Substitutions in a minibinder against a CopC domain-containing protein

Target, a CopC domain-containing protein: MGVKSFIAMAILAVAPQMVWAHAHFVASTPAPGAVVERTPDKLTLRVTEGLEPIYSKLVLLDAAGQTVSTGVSSLVPGDDKTLALPIDRQLAPGVYTARWQVLSKDGHKTQGSWSFTVRP

Starting minibinder: SLSSKEIAEMVREKAEELKKQGKLGEALKTIEKIYLSLAPEDHELGDLIFDLLMEFYDKEEEAENQ

In silico complex, binder last:
Amino acid sequence: MGVKSFIAMAILAVAPQMVWAHAHFVASTPAPGAVVERTPDKLTLRVTEGLEPIYSKLVLLDAAGQTVSTGVSSLVPGDDKTLALPIDRQLAPGVYTARWQVLSKDGHKTQGSWSFTVRP
Amino acid sequence: SLSSKEIAEMVREKAEELKKQGKLGEALKTIEKIYLSLAPEDHELGDLIFDLLMEFYDKEEEAENQ
């Protein structure tokens, strides 16, 4: 039982656990921490895994933590890794938080948020 | 008049009754149907029903039953 056999078993045990089954944040528009000059037409969230549309949601919160009335989020056509949230109203200046809750097609739930600022 | 929380609790009660009857799949489908009908019209209620949907998804996926 050499050291090579132990290392090989340790690598195999780690490698299967390194497989990403969860959807993780990749990118967004507006980017995290961005300051935008005008109300964006929509928010987008890209994640690492394909999403189940009915079990995946993106919402916008104002600085008080209240849900901002928007369109309904949905997957971008032809791209099951990107959620879009239409913004069909003018946003007042301030800090906004986009909150997301998603289910990957592999059956794993994840959630997160990011913030951006609408400039006066 | 009924608040969004009261309506969501009524949906929960119906889903829990179906679960007690061994109809957890039907309970989940019922919540899905209600969510798809309501989310575009009422975001507060839609959020509450979405949370219930995710909760019952977990119930169906319980380790011993999957």

All structures and changes in binding described here come from computation, not from measurement.

Round 1. The substitution Y57F, in binder helix 3, is expected to hurt binding and is not kept. Binder Tyr57 rests against target Tyr55 and Leu103, and phenylalanine touches the same residues. Only the hydroxyl group is removed, which suggests that the polar tip or the extra reach of tyrosine is useful, but the contacts do not explain the loss.

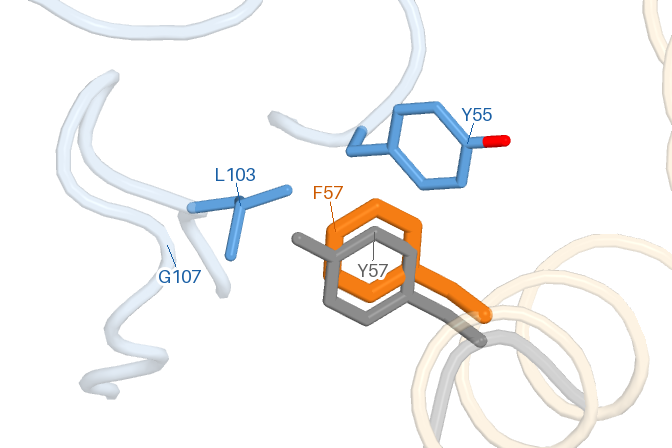
Y57F beside target Tyr55, Leu103 and Gly107, with the old side chain in gray, the new one in orange and target residues in blue. Dashes in these pictures mark polar contacts in a single prediction; some don't hold up in repeat predictions, and the text doesn't count them.

Round 2. With E32D in helix 2 and H43I in helix 3, the modelled interaction gets much weaker, and the starting design stays. Binder Glu32 lies against target Ile54 and Tyr55 and hydrogen-bonds to the latter, while binder His43 meets target Ser69 and Thr70. The variant cannot be placed reliably on the target. Aspartate may be too short for the hydrogen bond, and isoleucine may suit the polar loop poorly, but their effects cannot be separated.

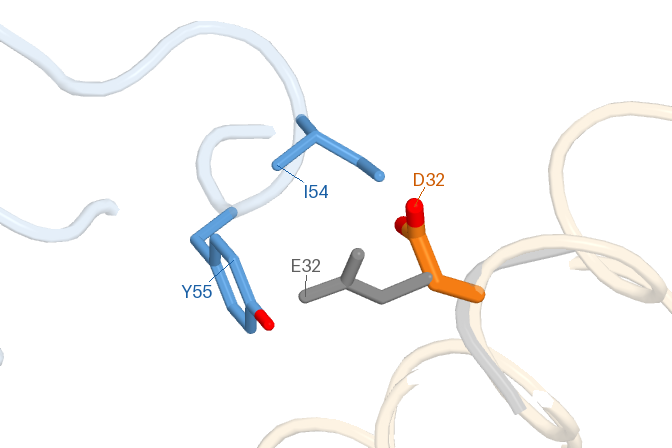
E32D, overlaid on the earlier design's pose, with target Ile54 and Tyr55.

Round 3. Together, L28T in helix 2 and F50E in helix 3 are expected to hurt greatly, and both are dropped. Binder Leu28 only grazes target Tyr55, whereas binder Phe50 spreads across target Tyr55, Ser56, Lys57 and Gln101. No dependable complex is predicted for the variant. Putting a charge in place of a well-packed ring is the likelier cause, although the threonine may contribute.

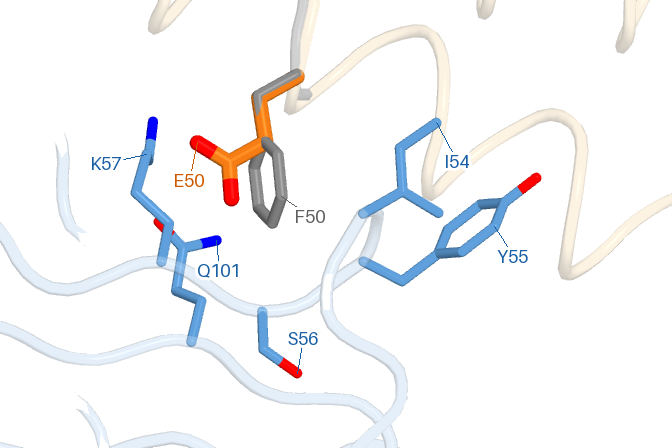
F50E, overlaid on the earlier pose, with target Ile54, Tyr55, Ser56, Lys57 and Gln101.

Round 4. L28K and F50V, at the same positions, make the modelled interaction far weaker and are set aside. The binding arrangement is again uncertain. Valine is hydrophobic but probably too small to cover the target surface that binder Phe50 occupies. A charged lysine near target Tyr55 could also be responsible.

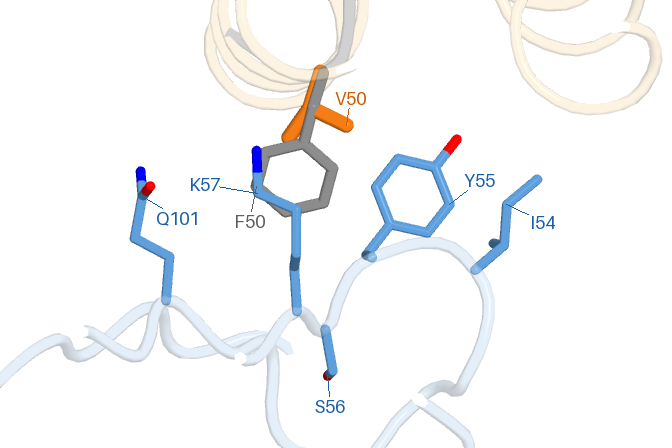
F50V, overlaid on the earlier pose, with target Ile54, Tyr55, Ser56, Lys57 and Gln101.

Round 5. L53Y, in helix 3, is expected to hurt severely, so leucine is retained. Binder Leu53 sits against target Tyr55, and with tyrosine in its place the prediction yields no trustworthy pose. Binder Phe50, Met54 and Tyr57 also crowd around that target ring, so there may be no room for a longer, more rigid side chain.

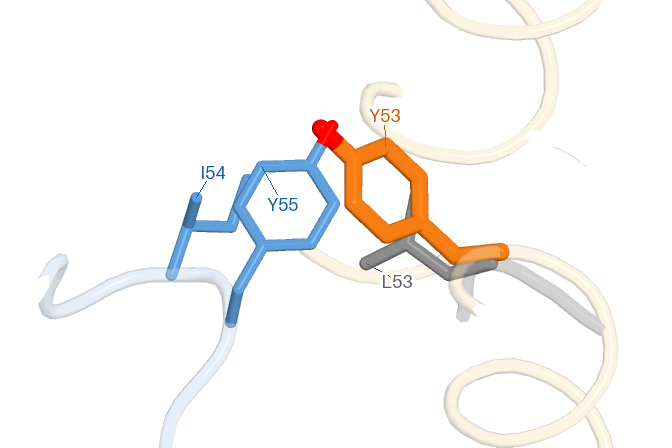
L53Y, overlaid on the earlier pose, with target Ile54 and Tyr55.

Round 6. When Y57Q is paired with D58L in helix 3, the modelled interaction gets much weaker, and neither is kept. The pair removes both the aromatic ring that meets target Tyr55 and Leu103 and the salt bridge from binder Asp58 to target Lys109. The variant's placement is too doubtful for new contacts to be assigned, and either loss could account for the result.

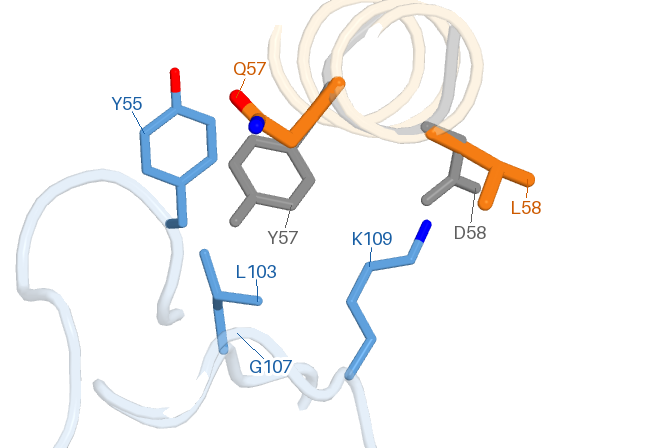
Y57Q and D58L, overlaid on the earlier pose, with target Tyr55, Leu103, Gly107 and Lys109.

Round 7. On its own, F50P is expected to hurt greatly and is rejected. The broad contact of binder Phe50 with the target gives way to an uncertain pose. This round isolates position 50, but not the reason for its sensitivity. Proline removes the aromatic surface and, lacking a backbone amide hydrogen, may also distort the helix that carries much of the interface.

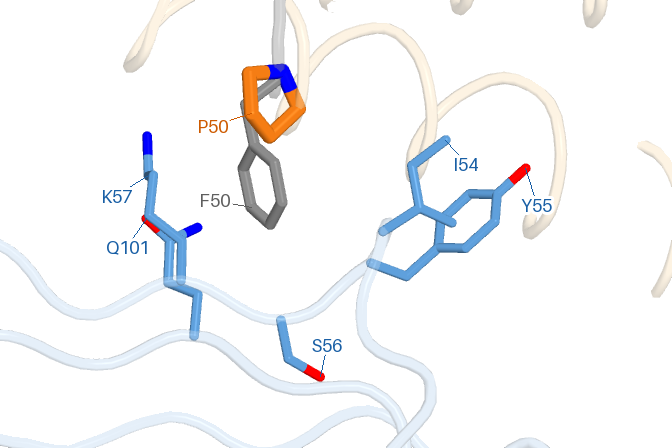
F50P, overlaid on the earlier pose, with target Ile54, Tyr55, Ser56, Lys57 and Gln101.

Round 8. The single substitution D58Q leaves the modelled interaction far weaker, so aspartate stays. Binder Asp58 pairs its negative charge with target Lys109, and the glutamine variant has no reliable bound position. Glutamine can form hydrogen bonds but not a salt bridge, which suggests that polarity alone is not enough here.

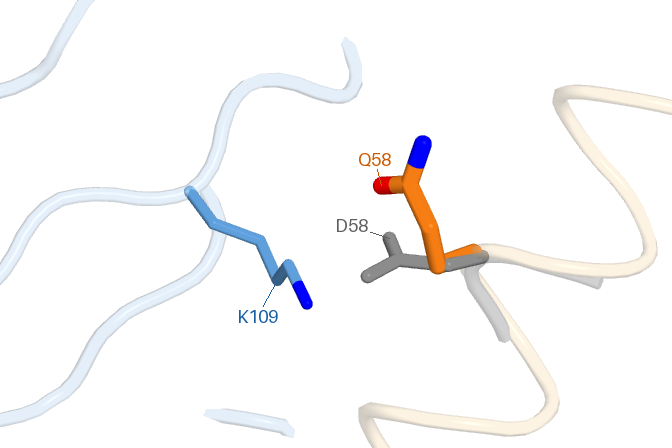
D58Q, overlaid on the earlier pose, with target Lys109.

Round 9. In helix 2, L36W is expected to hurt markedly and is not carried forward. Binder Leu36 makes a hydrophobic contact with Ile54, in a target loop, whereas the contacts of tryptophan cannot be predicted with confidence. Both side chains are largely nonpolar, so the bulk and shape of the indole ring are the probable difficulty.

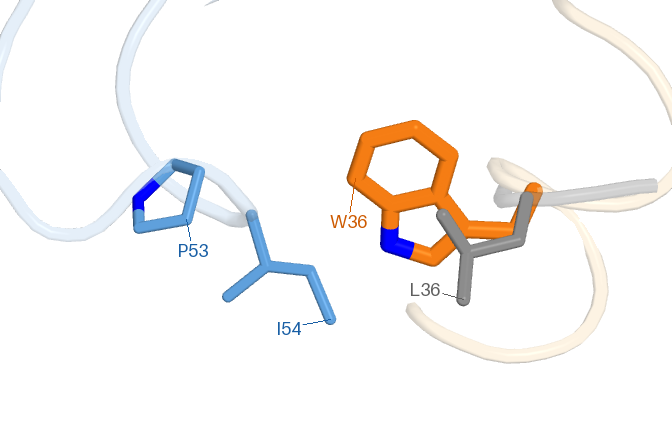
L36W with target Pro53 and Ile54.

Round 10. With H43F, the modelled interaction gets much weaker, and the starting sequence remains the best design so far. Binder His43 lies against target Ser69 and Thr70, but the variant does not settle into a credible complex. Phenylalanine keeps a flat ring while giving up the nitrogens of histidine. These hydroxyl-bearing target residues may prefer a polar partner, a reading that also fits the isoleucine of round 2.

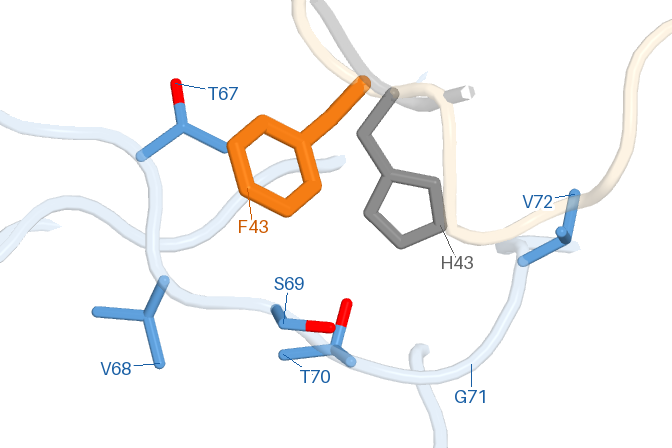
H43F, overlaid on the earlier pose, with target Thr67, Val68, Ser69, Thr70, Gly71 and Val72.

Round 11. E41K, in the loop before helix 3, and E61K, near the end of that helix, are together expected to help, and the variant becomes the best design so far. Neither position holds a persistent contact with the target before or after, so direct contacts do not explain the gain. The binder becomes considerably less negative, which might improve longer-range electrostatics, but neither substitution can be credited alone.

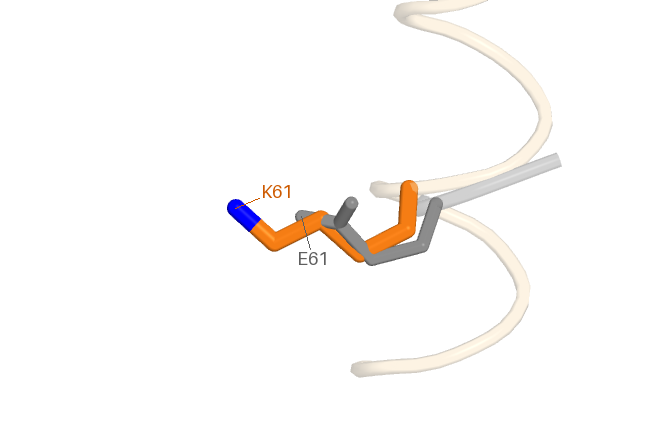
E61K, with no target residue near enough to be drawn.

Round 12. Adding L36P in helix 2 and D47E in helix 3 makes the modelled interaction weaker, and both are discarded. Binder Pro36 still touches target Ile54, and binder Glu47 preserves the salt bridge to target Lys57. Elsewhere, binder Tyr35 loses target Ile54, while binder Pro40 regains a starting contact with target Val72 and binder His43 reaches target Thr67. Proline may disturb helix 2, or the longer acid may shift the binder slightly.

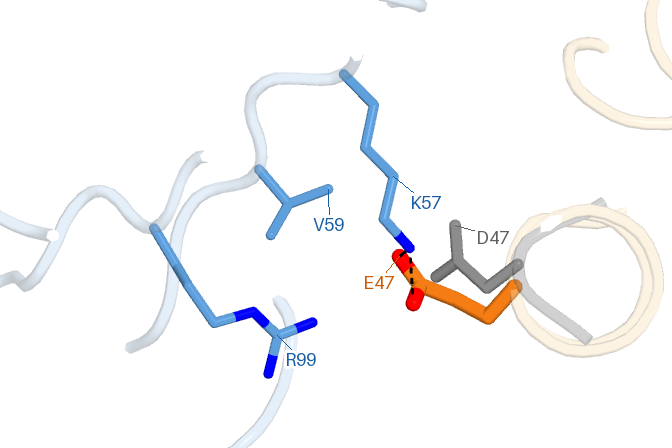
D47E with target Lys57, Val59 and Arg99.

Round 13. With Y57W and E60V in helix 3, the modelled interaction gets stronger, and both are carried forward. Binder Trp57 keeps the contacts with target Tyr55 and Leu103 and extends to target Gly107 and Lys109. A backbone hydrogen bond from binder Met54 to target Lys109, present in the starting design, also returns. Position 60 makes no lasting contact with either side chain. The larger ring is therefore the more plausible source of the gain, although this round does not isolate it.

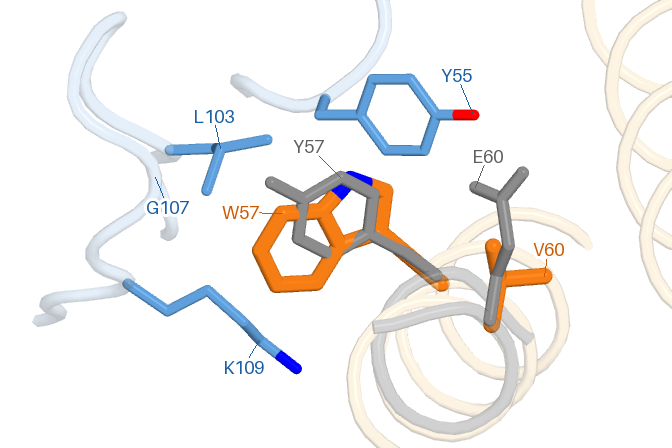
Y57W and E60V with target Tyr55, Leu103, Gly107 and Lys109.

Round 14. The combination of L53K and W57N is expected to hurt greatly, leaving the design from round 13 in place. Binder Leu53 and Trp57 both lie against target Tyr55, and no convincing pose is found once they are replaced. A charged side chain and a small polar one probably strip away much of the nonpolar cover around that ring, though the share of each is unknown.

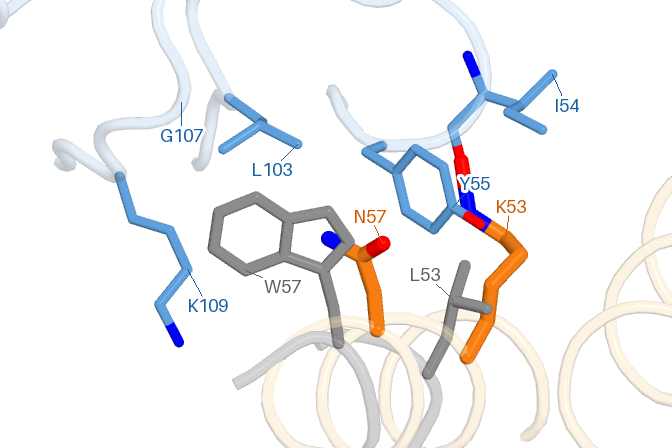
W57N and L53K with target Ile54, Tyr55, Leu103, Gly107 and Lys109.

Round 15. W57L alone makes the modelled interaction weaker, so tryptophan is retained. Binder Leu57 still meets target Tyr55, Leu103 and Lys109 but falls short of target Gly107. Hydrophobic character thus seems to be only part of what this position needs. Taken with round 1, the result points to a preference for a large, far-reaching ring, perhaps one bearing a polar group.

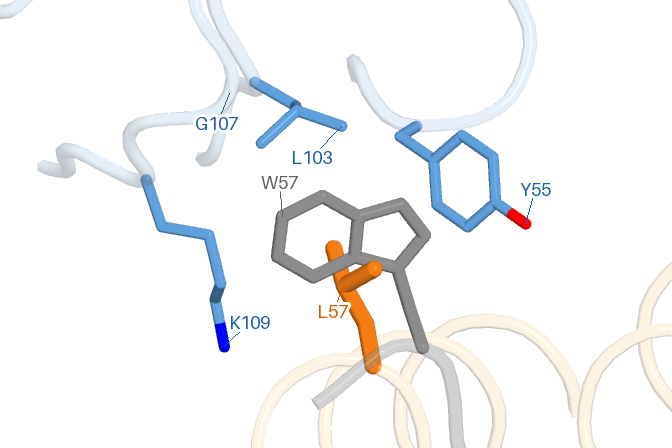
W57L with target Tyr55, Leu103, Gly107 and Lys109.

Round 16. G46R, in helix 3, is expected to help greatly and joins the best design so far. Binder Gly46 has no consistent contact with the target, whereas arginine reaches target Val72, plausibly using the nonpolar stem of its long side chain. Nearby, binder Lys41 gains a hydrogen bond to the backbone of target Thr70 and a salt bridge with target Asp88, and binder His43 gains a hydrogen bond to target Ser69. Arginine may therefore both fill a gap and seat its neighbours better against the target loops.

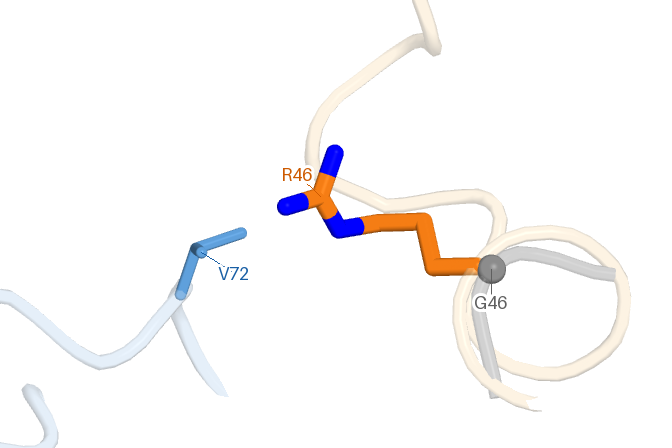
G46R with target Val72.

Round 17. With L28V in helix 2 and K41E in the loop, the modelled interaction gets much weaker, and neither is kept. Binder Leu28 by now rests against target Tyr55, which the shorter valine only brushes. Binder Glu41 loses the bonds that lysine makes to target Thr70 and Asp88, and its negative charge may be repelled by that aspartate. Both positions lose contact, so the effect cannot be assigned to one.

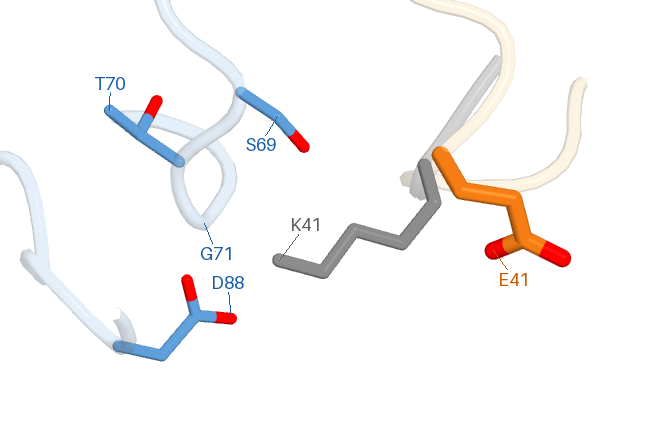
K41E with target Ser69, Thr70, Gly71 and Asp88.

The best design overall is the variant from round 16, which carries E41K, G46R, Y57W, E60V and E61K. Its interface is modelled with confidence, and its predicted binding is far stronger than that of the starting design.

Final sequence: SLSSKEIAEMVREKAEELKKQGKLGEALKTIEKIYLSLAPKDHELRDLIFDLLMEFWDKVKEAENQ

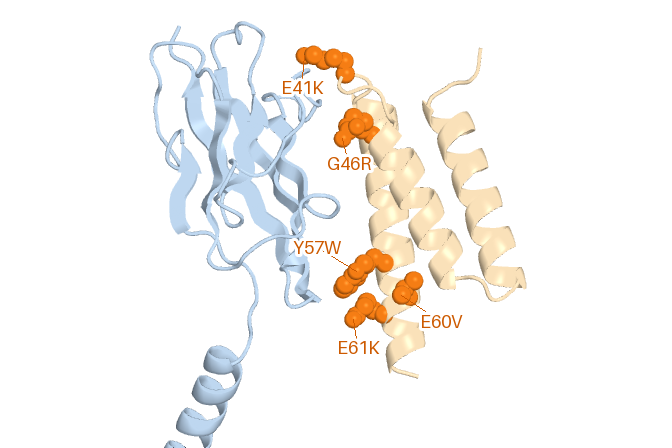
The whole final complex, with the target in pale blue, the binder in pale orange and side chains that differ from the start as orange spheres.

The predictions favor a binder that surrounds target Tyr55 and Ile54 with closely fitted hydrophobic and aromatic side chains. On the binder, this means phenylalanine at position 50, a large ring such as tryptophan at 57, and leucine at 36 and 53, supported by Leu28, Tyr35 and Met54. Binder Glu32 adds a hydrogen bond to target Tyr55.

Around this core, the predictions favor complementary charges, with binder Asp58 opposite target Lys109, an acid at binder position 47 opposite target Lys57, and binder Lys41 opposite target Asp88. Of these, only Asp58 is tested by a single substitution. The target loop from Ser69 to Val72 is best matched by a polar ring at binder position 43 and the long side chain of arginine at 46.

The changes to avoid in the binder, according to the same predictions, are bulky rings at positions 36 and 53, nonpolar replacements for His43, smaller side chains at 50 and 57, and loss of the charge at 58. Proline within the contacting helices and an acid facing target Asp88 also appear unfavorable, although that evidence comes partly or wholly from paired substitutions.